The target is the SseB protein N-terminal domain-containing protein from the Terrabacteria group.

Target sequence: MSGTDLLDQLFTTSARTDADVVALVSGVVGRPIRRQCWVLFLDERAVPVPFLLPVSDLPLLPDEHVEDFATLVAEVCVDNAAAEVVLAWERPGETQLFPVDWEWIDACACAFAERAVRLRGQVVVNATGASMVELHDAEELGPMLR

Starting minibinder sequence: NNGPLPAYGRLPVVQVLNKNGESFSKEGRKKVRKILKQFRKVLEEAKKEGLSKEEFKKRFEKALKEAGLDVDVDLGEEIKKRFEELEKRN

Folding the sequences together gives this model.
Amino acid sequence: MSGTDLLDQLFTTSARTDADVVALVSGVVGRPIRRQCWVLFLDERAVPVPFLLPVSDLPLLPDEHVEDFATLVAEVCVDNAAAEVVLAWERPGETQLFPVDWEWIDACACAFAERAVRLRGQVVVNATGASMVELHDAEELGPMLR
Amino acid sequence: NNGPLPAYGRLPVVQVLNKNGESFSKEGRKKVRKILKQFRKVLEEAKKEGLSKEEFKKRFEKALKEAGLDVDVDLGEEIKKRFEELEKRN
Repeated sequence: MSGTDLLDQLFTTSARTDADVVALVSGVVGRPIRRQCWVLFLDERAVPVPFLLPVSDLPLLPDEHVEDFATLVAEVCVDNAAAEVVLAWERPGETQLFPVDWEWIDACACAFAERAVRLRGQVVVNATGASMVELHDAEELGPMLR
Repeated sequence: NNGPLPAYGRLPVVQVLNKNGESFSKEGRKKVRKILKQFRKVLEEAKKEGLSKEEFKKRFEKALKEAGLDVDVDLGEEIKKRFEELEKRN
């Protein structure tokens, strides 16, 4: 199966489980080649809306512009009838999340919640592959991502 | 160039360069939303007419130009290249 066939299949199939979401993100990002954040939008049936919104040149630590970023995401959700959002953090050459990555993960979760944007999950794609961000080890804010 | 960098998945993708937050300003958000609006419009037309991906791409690019959005759109070609490289490993 070619890569375009896989992507077409992913964008016409519901991403209902965490494994489905990771597979979707893995299919979109592939091998990481640049540091950026991908915004994926899911409709009410958890089927991806057929466009991608990669964001690059984000500062190392989140700044006040996180609020405007979250506003854009909320506006796009309304415009396109998206029920949920997935964030994918592309990290070439890395094998773990660093404190600065957790700052971004937490800031986005808070800013999206403030705007009633349902964050289905956040995924990291790095040298070890794609995996769902688990906030179990960070205990203080993990329950808020649902 | 300080403009938006091409992103993986130029499957109507607005590469957003966060130049001190400028791309998320009111004007930056307006541009992103306008591009996505044009994509949805052309996509609906393409579904009705049964356009190929190549025909859709040309019509979408034309719609962006007529809307005053001079952007380079690569509908899935970058993602396709990434997948082809991965398949060579298998």

Every structure and binding effect described here is a computer prediction, not a measurement.

True or false: the R29E variant would outperform the starting design in binding the target. False, it is predicted to do far worse. Arg29, in the binder's first helix, forms salt bridges with the target's Asp68 and Glu75 and rests against Thr71 and Leu72. Glutamate keeps only the Leu72 contact, probably because the acidic patch repels it. The binder shifts, and its Val16 loses a backbone hydrogen bond to target Pro54.

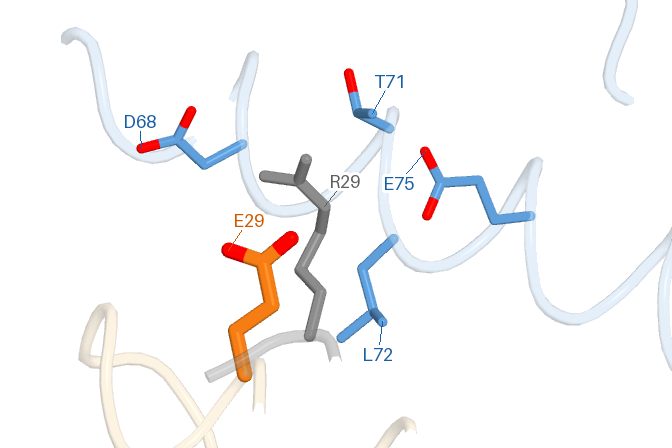
R29E, with the old side chain in gray, the new one in orange, and target Asp68, Thr71, Leu72 and Glu75 in blue. Here and below, any dashes link polar atoms that lie close in one sampled model; the text counts only contacts that most of the models share.

Is V13I bad news for binding? No, the prediction is neither good nor bad. The binder's loop residue Val13 lies against target Leu52 and Pro54. Isoleucine keeps both and also reaches target Trp38, but the added contact brings no clear benefit, so valine stays.

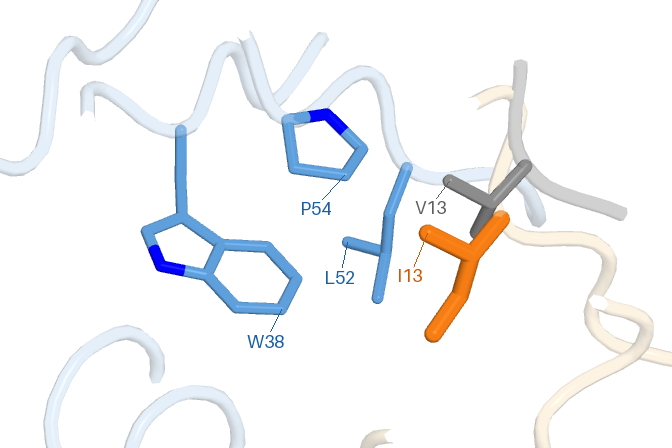
V13I beside target Trp38, Leu52 and Pro54.

Does a variant with Y8S and I79Y outperform the running best? No, they are predicted to perform alike. Binder position 8, in a loop, only grazes the target with either side chain. In the third helix, Tyr79 trades isoleucine's contact with target Leu7 for one with Trp38, which may be an even exchange of hydrophobic surface. Neither replacement is kept.

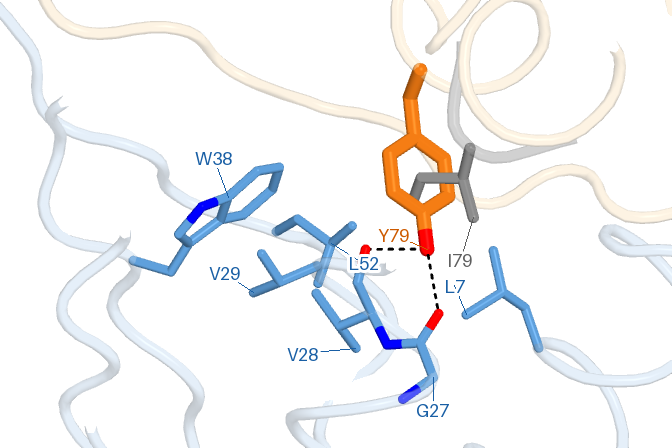
I79Y among target residues including Leu7, Val28 and Trp38.

How do N18A and R82K affect recognition of the target? Predicted recognition looks essentially the same. In the binder's loop, Ala18 lets go of target Asp57 but keeps the Leu58 contact and the backbone hydrogen bond to Ser56. In the third helix, Lys82 preserves arginine's links to target Val29, Ile33 and Glu90, so either positive side chain seems to serve in this setting. The starting design stays.

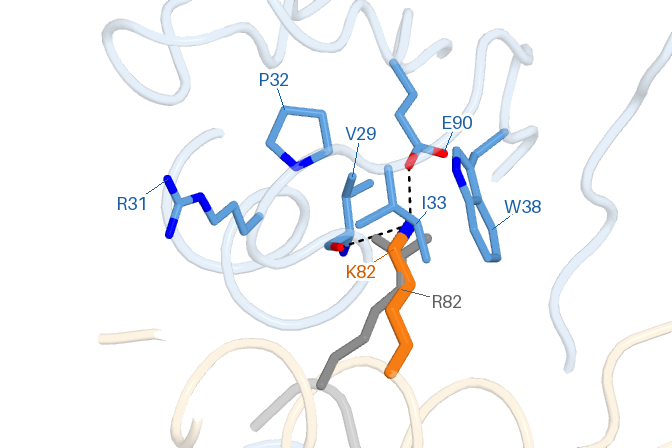
R82K near target residues including Val29, Ile33 and Glu90.

Rank the combination of N20H, I79W and F83Q against the running best: which binds more strongly? Neither; they look equivalent in the prediction. The binder's loop position 20 loses a hydrogen bond to target His65, and its Trp79 only skims the surface. Binder Gln83 gives up phenylalanine's packing against target Gly3, Leu6 and Gly27 for a hydrogen bond to the Arg31 backbone. The pose moves, and the contacts don't explain why these losses cost so little. Nothing carries forward.

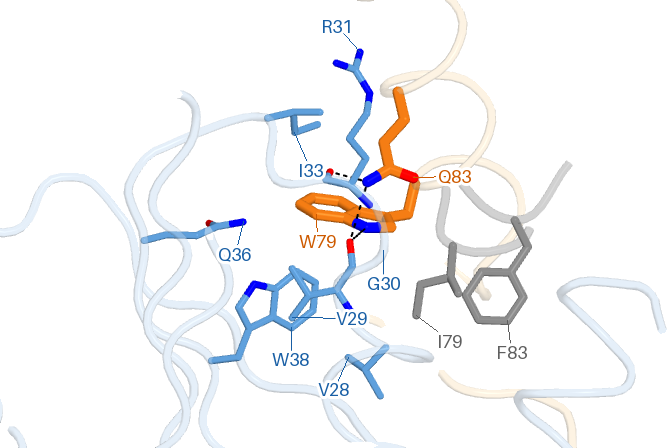
I79W and F83Q with target residues including Val28, Val29, Arg31 and Trp38.

Do L5F, V32A and R33M improve complementarity at the interface? No, predicted binding worsens sharply. This variant cannot be placed reliably on the target, so only the old contacts offer clues. The binder's loop residue Leu5 has no lasting contact, whereas in its first helix Val32 touches target Leu72 and Arg33 pairs with target Glu75 and Asp79. Removing both bulk and charge there is a plausible cause, though the three replacements cannot be separated.

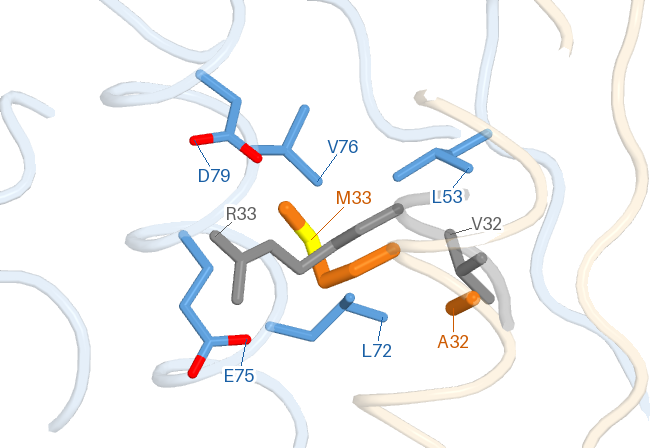
R33M and V32A with target residues including Leu72, Glu75 and Asp79.

True or false: the R29S variant would outperform the running best. False, it is expected to bind far more weakly. Serine barely reaches target Asp68 and Leu72, both salt bridges vanish, and the binder's strand again slips from target Pro54. Since a neutral residue also does badly here, repulsion is probably not the whole story behind R29E: arginine's own reach and charge seem to matter.

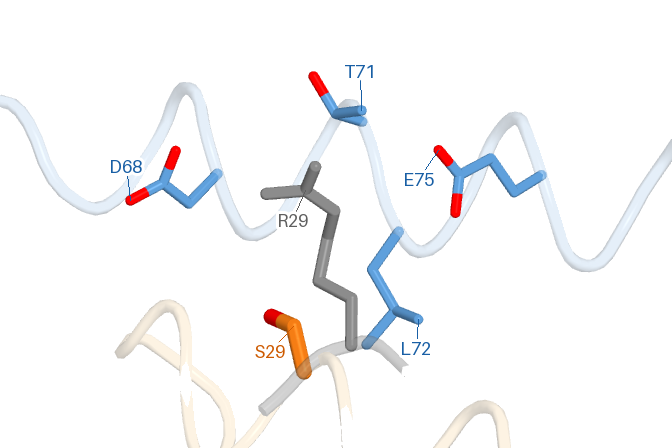
R29S facing target Asp68, Thr71, Leu72 and Glu75.

Are N18K and R33K bad news for binding? No, they are predicted to be neither good nor bad. Binder Lys33 keeps the salt bridges to target Glu75 and Asp79, suggesting that lysine can stand in for arginine. Binder Lys18 loses the backbone hydrogen bond to target Ser56 and the neighbouring packing, with no evident net cost. The running best is unchanged.

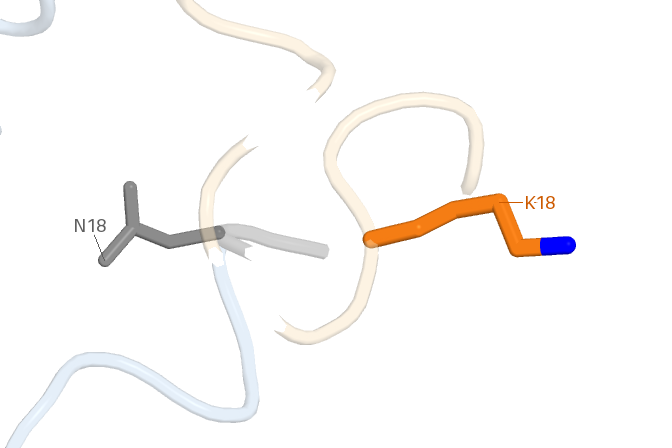
N18K, with the old binder laid onto the new pose and no target residue close enough to draw.

Does a variant with Y8R, N18A and R40K outperform the running best? Yes, it is predicted to bind better, and all three replacements carry forward. In the binder's first helix, Arg40 hydrogen-bonds to the backbone of target Asp79; Lys40 instead bonds to target Asn80 and lies against Pro50 and Phe51. Binder Arg8 makes no stable contact, and Ala18 keeps its hold on target Ser56 and Leu58. The pose shifts, and binder Arg29 loses its bridge to target Asp68 while keeping Glu75. Lysine's new packing may help, but no replacement can take sole credit.

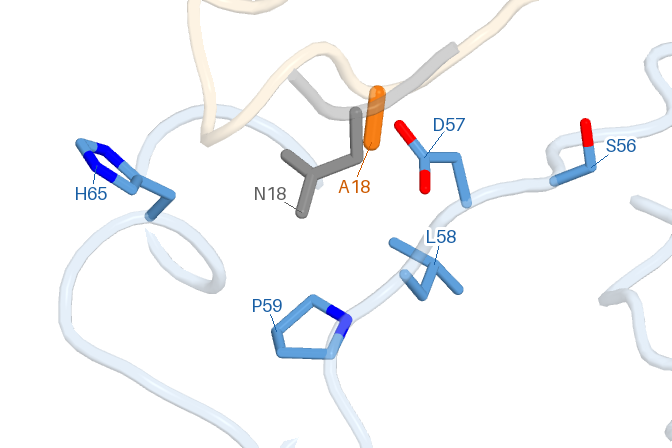
N18A beside target residues including Ser56, Asp57 and Leu58.

What do R33T and E85D do to recognition of the target? Predicted recognition suffers badly. Binder position 85, in the third helix, loses only a glancing contact with target Ile33. Binder Thr33, short and uncharged, cannot form the salt bridges to target Glu75 and Asp79. That is the likelier cause, and it fits the earlier variants in which lysine is tolerated and methionine accompanies a steep drop.

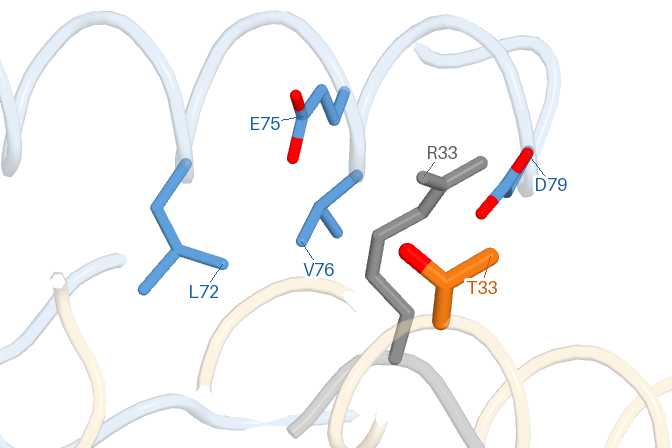
R33T facing target Leu72, Glu75, Val76 and Asp79.

Rank V14Y, R29K and L36S together against the running best: which binds more strongly? The running best does, according to the prediction. Binder Lys29 pairs with target Asp68 in place of Glu75 and loses the packing against Thr71 and Leu72. Further along the helix, Ser36 gains hydrogen bonds to target Asp79 and Asn80 but gives up leucine's contact with Val76. The binder's loop residue Tyr14 only brushes target Leu52. In the shifted pose, the new polar bonds apparently fail to make up for the losses.

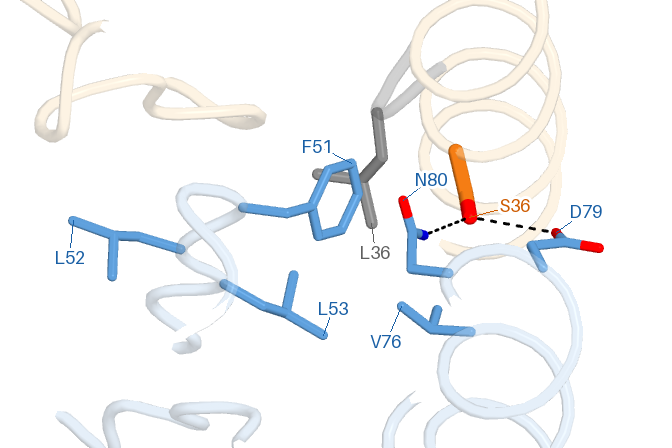
L36S among target residues including Phe51, Val76, Asp79 and Asn80.

Do Q15F and A18N improve the fit to the target? No, predicted binding worsens. On the binder's strand, Gln15 hydrogen-bonds to target Gln36, which a phenylalanine side chain cannot do. As the pose moves, binder Asn18 also loses the backbone bond to target Ser56 and the Leu58 contact. Asparagine makes both in the starting design, so that loss probably depends on its surroundings.

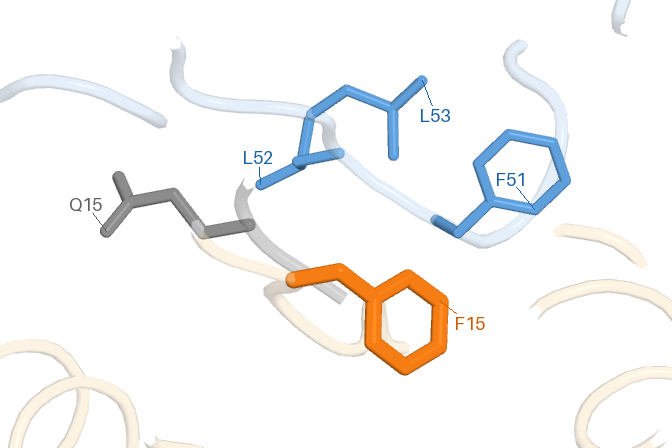
Q15F near target Phe51, Leu52 and Leu53, with the old binder laid onto the new pose.

True or false: a variant with K19I and V32I would outperform the running best. True, it is predicted to bind better, and both replacements are kept. The binder's loop residue Lys19 hardly meets target Asp57, whereas Ile19 settles against Leu53 and Val55. As the pose shifts, it also takes over the backbone bond to target Ser56 from binder Ala18. Binder Ile32 touches target Leu72 just as valine does. A branched hydrophobic residue on a hydrophobic strand is an appealing explanation, though neither replacement is tested alone.

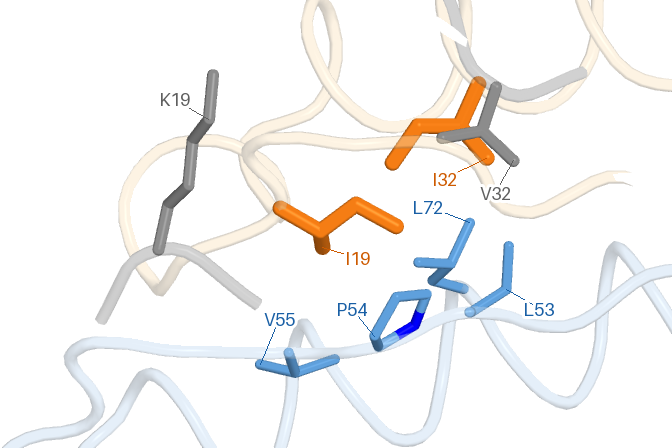
K19I and V32I with target Leu53, Pro54, Val55 and Leu72, the old binder laid onto the new pose.

Is G21P bad news for binding? No, the prediction is good news, and this variant becomes the running best. The binder's loop residue Gly21 only grazes target Ser56 and His65, while proline's ring nestles against Asp57, Leu58 and His65. Proline also restricts the backbone, so it may steady the loop as well as add surface. Elsewhere, binder Val14 takes over from Val13 against target Phe11 and Pro50.

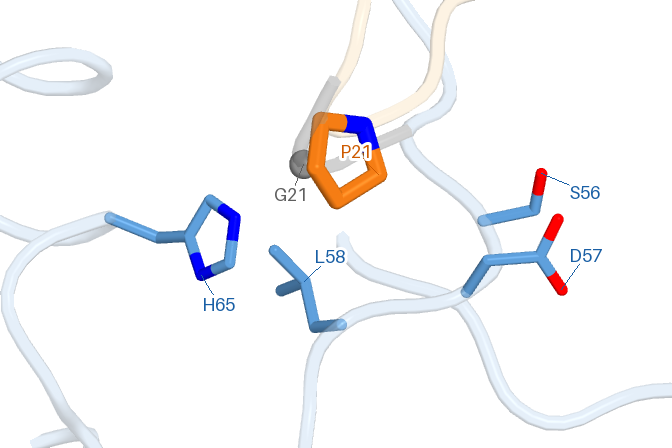
G21P beside target Ser56, Asp57, Leu58 and His65.

Does a variant with N1I, L17P and P21G outperform the running best? No, it is predicted to underperform by a wide margin. Binder position 1 has no lasting contact either way. On the binder's strand, Leu17 shares a backbone hydrogen bond with target Leu52 and leans on Leu53; proline, which lacks an amide hydrogen and suits strands poorly, does neither. Restoring Gly21 also removes the packing just gained, and the pose shifts. Both losses probably contribute.

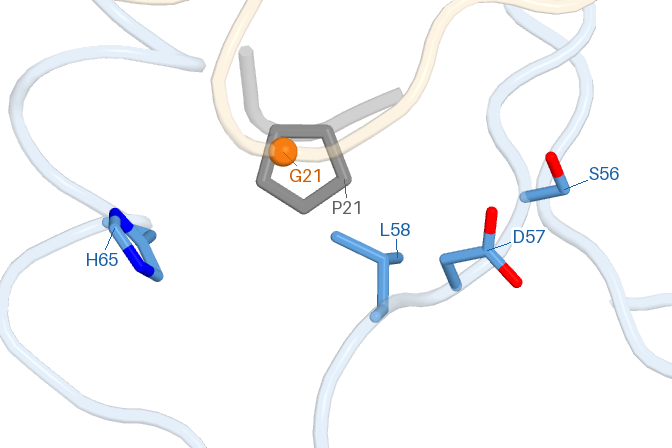
P21G beside target Ser56, Asp57, Leu58 and His65.

How do N2S and R82K affect recognition? Predicted recognition suffers. Binder position 2 stays out of the interface, but Lys82 now loses the salt bridge to target Glu90 and the Ile33 contact, bonding to the backbone of Val28 and Val29. Binder Glu78 also loses its bridge to target Arg34. Lysine keeps Glu90 in the earlier R82K step, so its ability to replace arginine seems to depend on the rest of the design.

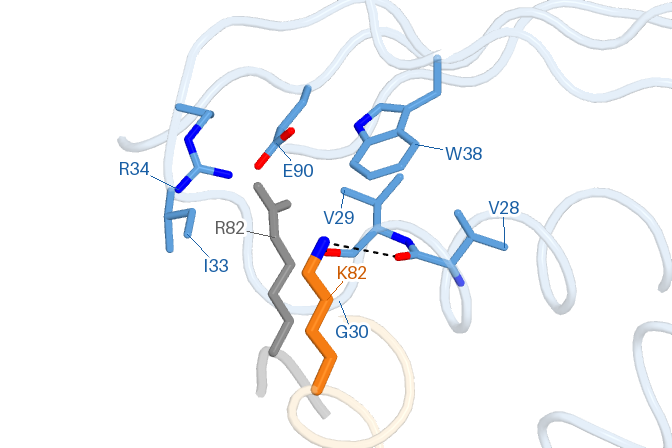
R82K with target residues including Val28, Val29, Ile33 and Glu90.

Rank I79A against the running best: which binds more strongly? The running best is predicted to. Ile79, in the binder's third helix, covers target Leu7 and Val28, while alanine scarcely reaches Leu7. Earlier variants carrying tyrosine or tryptophan here hold level, which suggests that the position needs bulk more than one exact shape.

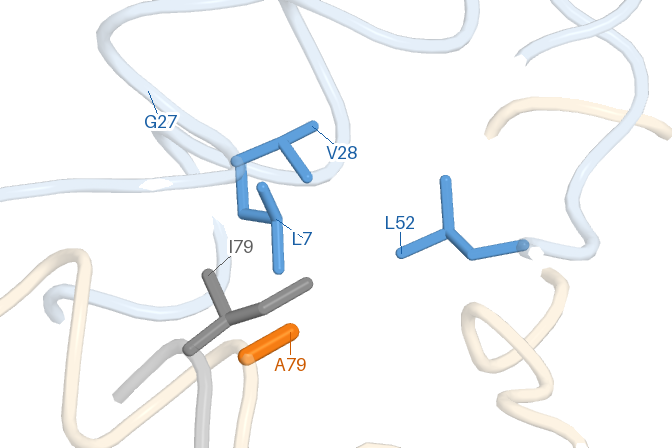
I79A facing target Leu7, Gly27, Val28 and Leu52.

Does L17F improve complementarity with the target? No, predicted binding worsens, and leucine stays. Binder Phe17 loses both the backbone bond to target Leu52 and the packing against Leu53. Unlike proline, phenylalanine has a backbone capable of normal strand pairing, so its larger ring may simply fit poorly here.

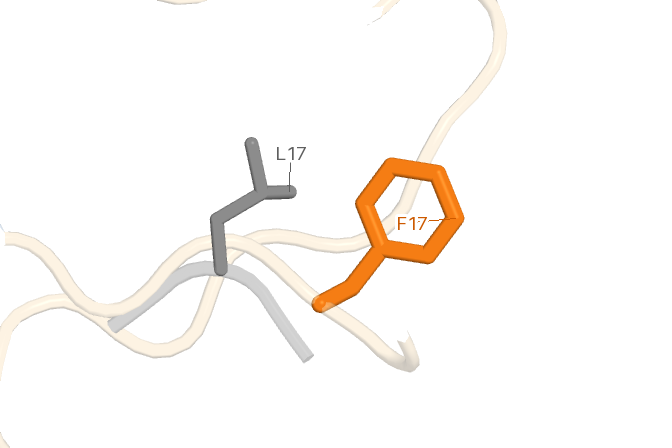
L17F, with the old binder laid onto the new pose and no target residue near enough to draw.

The best design overall comes from the G21P step and carries Y8R, N18A, K19I, G21P, V32I and R40K. It is predicted to bind far better than the start, with a confidently modelled interface.

Final sequence: NNGPLPARGRLPVVQVLAINPESFSKEGRKKIRKILKQFKKVLEEAKKEGLSKEEFKKRFEKALKEAGLDVDVDLGEEIKKRFEELEKRN

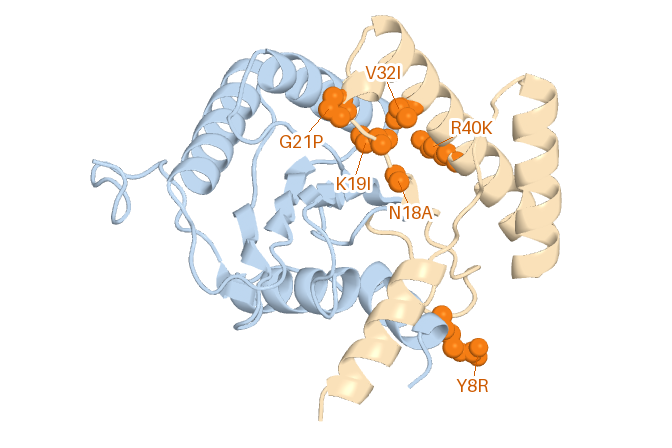
The whole final complex, with the target in pale blue, the binder in pale orange and side chains that differ from the start as orange spheres.

So what does this target want? The predictions favor a binder whose backbone, at Gln15, Leu17 and Ile19, pairs with the target's stretch from Pro50 to Ser56. Along that part of the binder, they favor leucine at 17, proline at 21 and probably a branched hydrophobic residue at 19. Binder Phe24, Ile32, Leu36 and Phe39 cover the hydrophobic surface that includes target Phe51, Leu72 and Val76, although none is tested alone.

They also favor long, positive side chains facing the target's acidic helix: arginine at binder position 29 for Glu75, and arginine or lysine at 33 for Glu75 and Asp79. The binder's third helix does best with a bulky residue at 79, and arginine at 82 looks the more dependable partner for target Glu90. The binder replacements to avoid, by these predictions, are small or acidic residues at 29, uncharged ones at 33, proline or phenylalanine at 17, glycine at 21 and alanine at 79.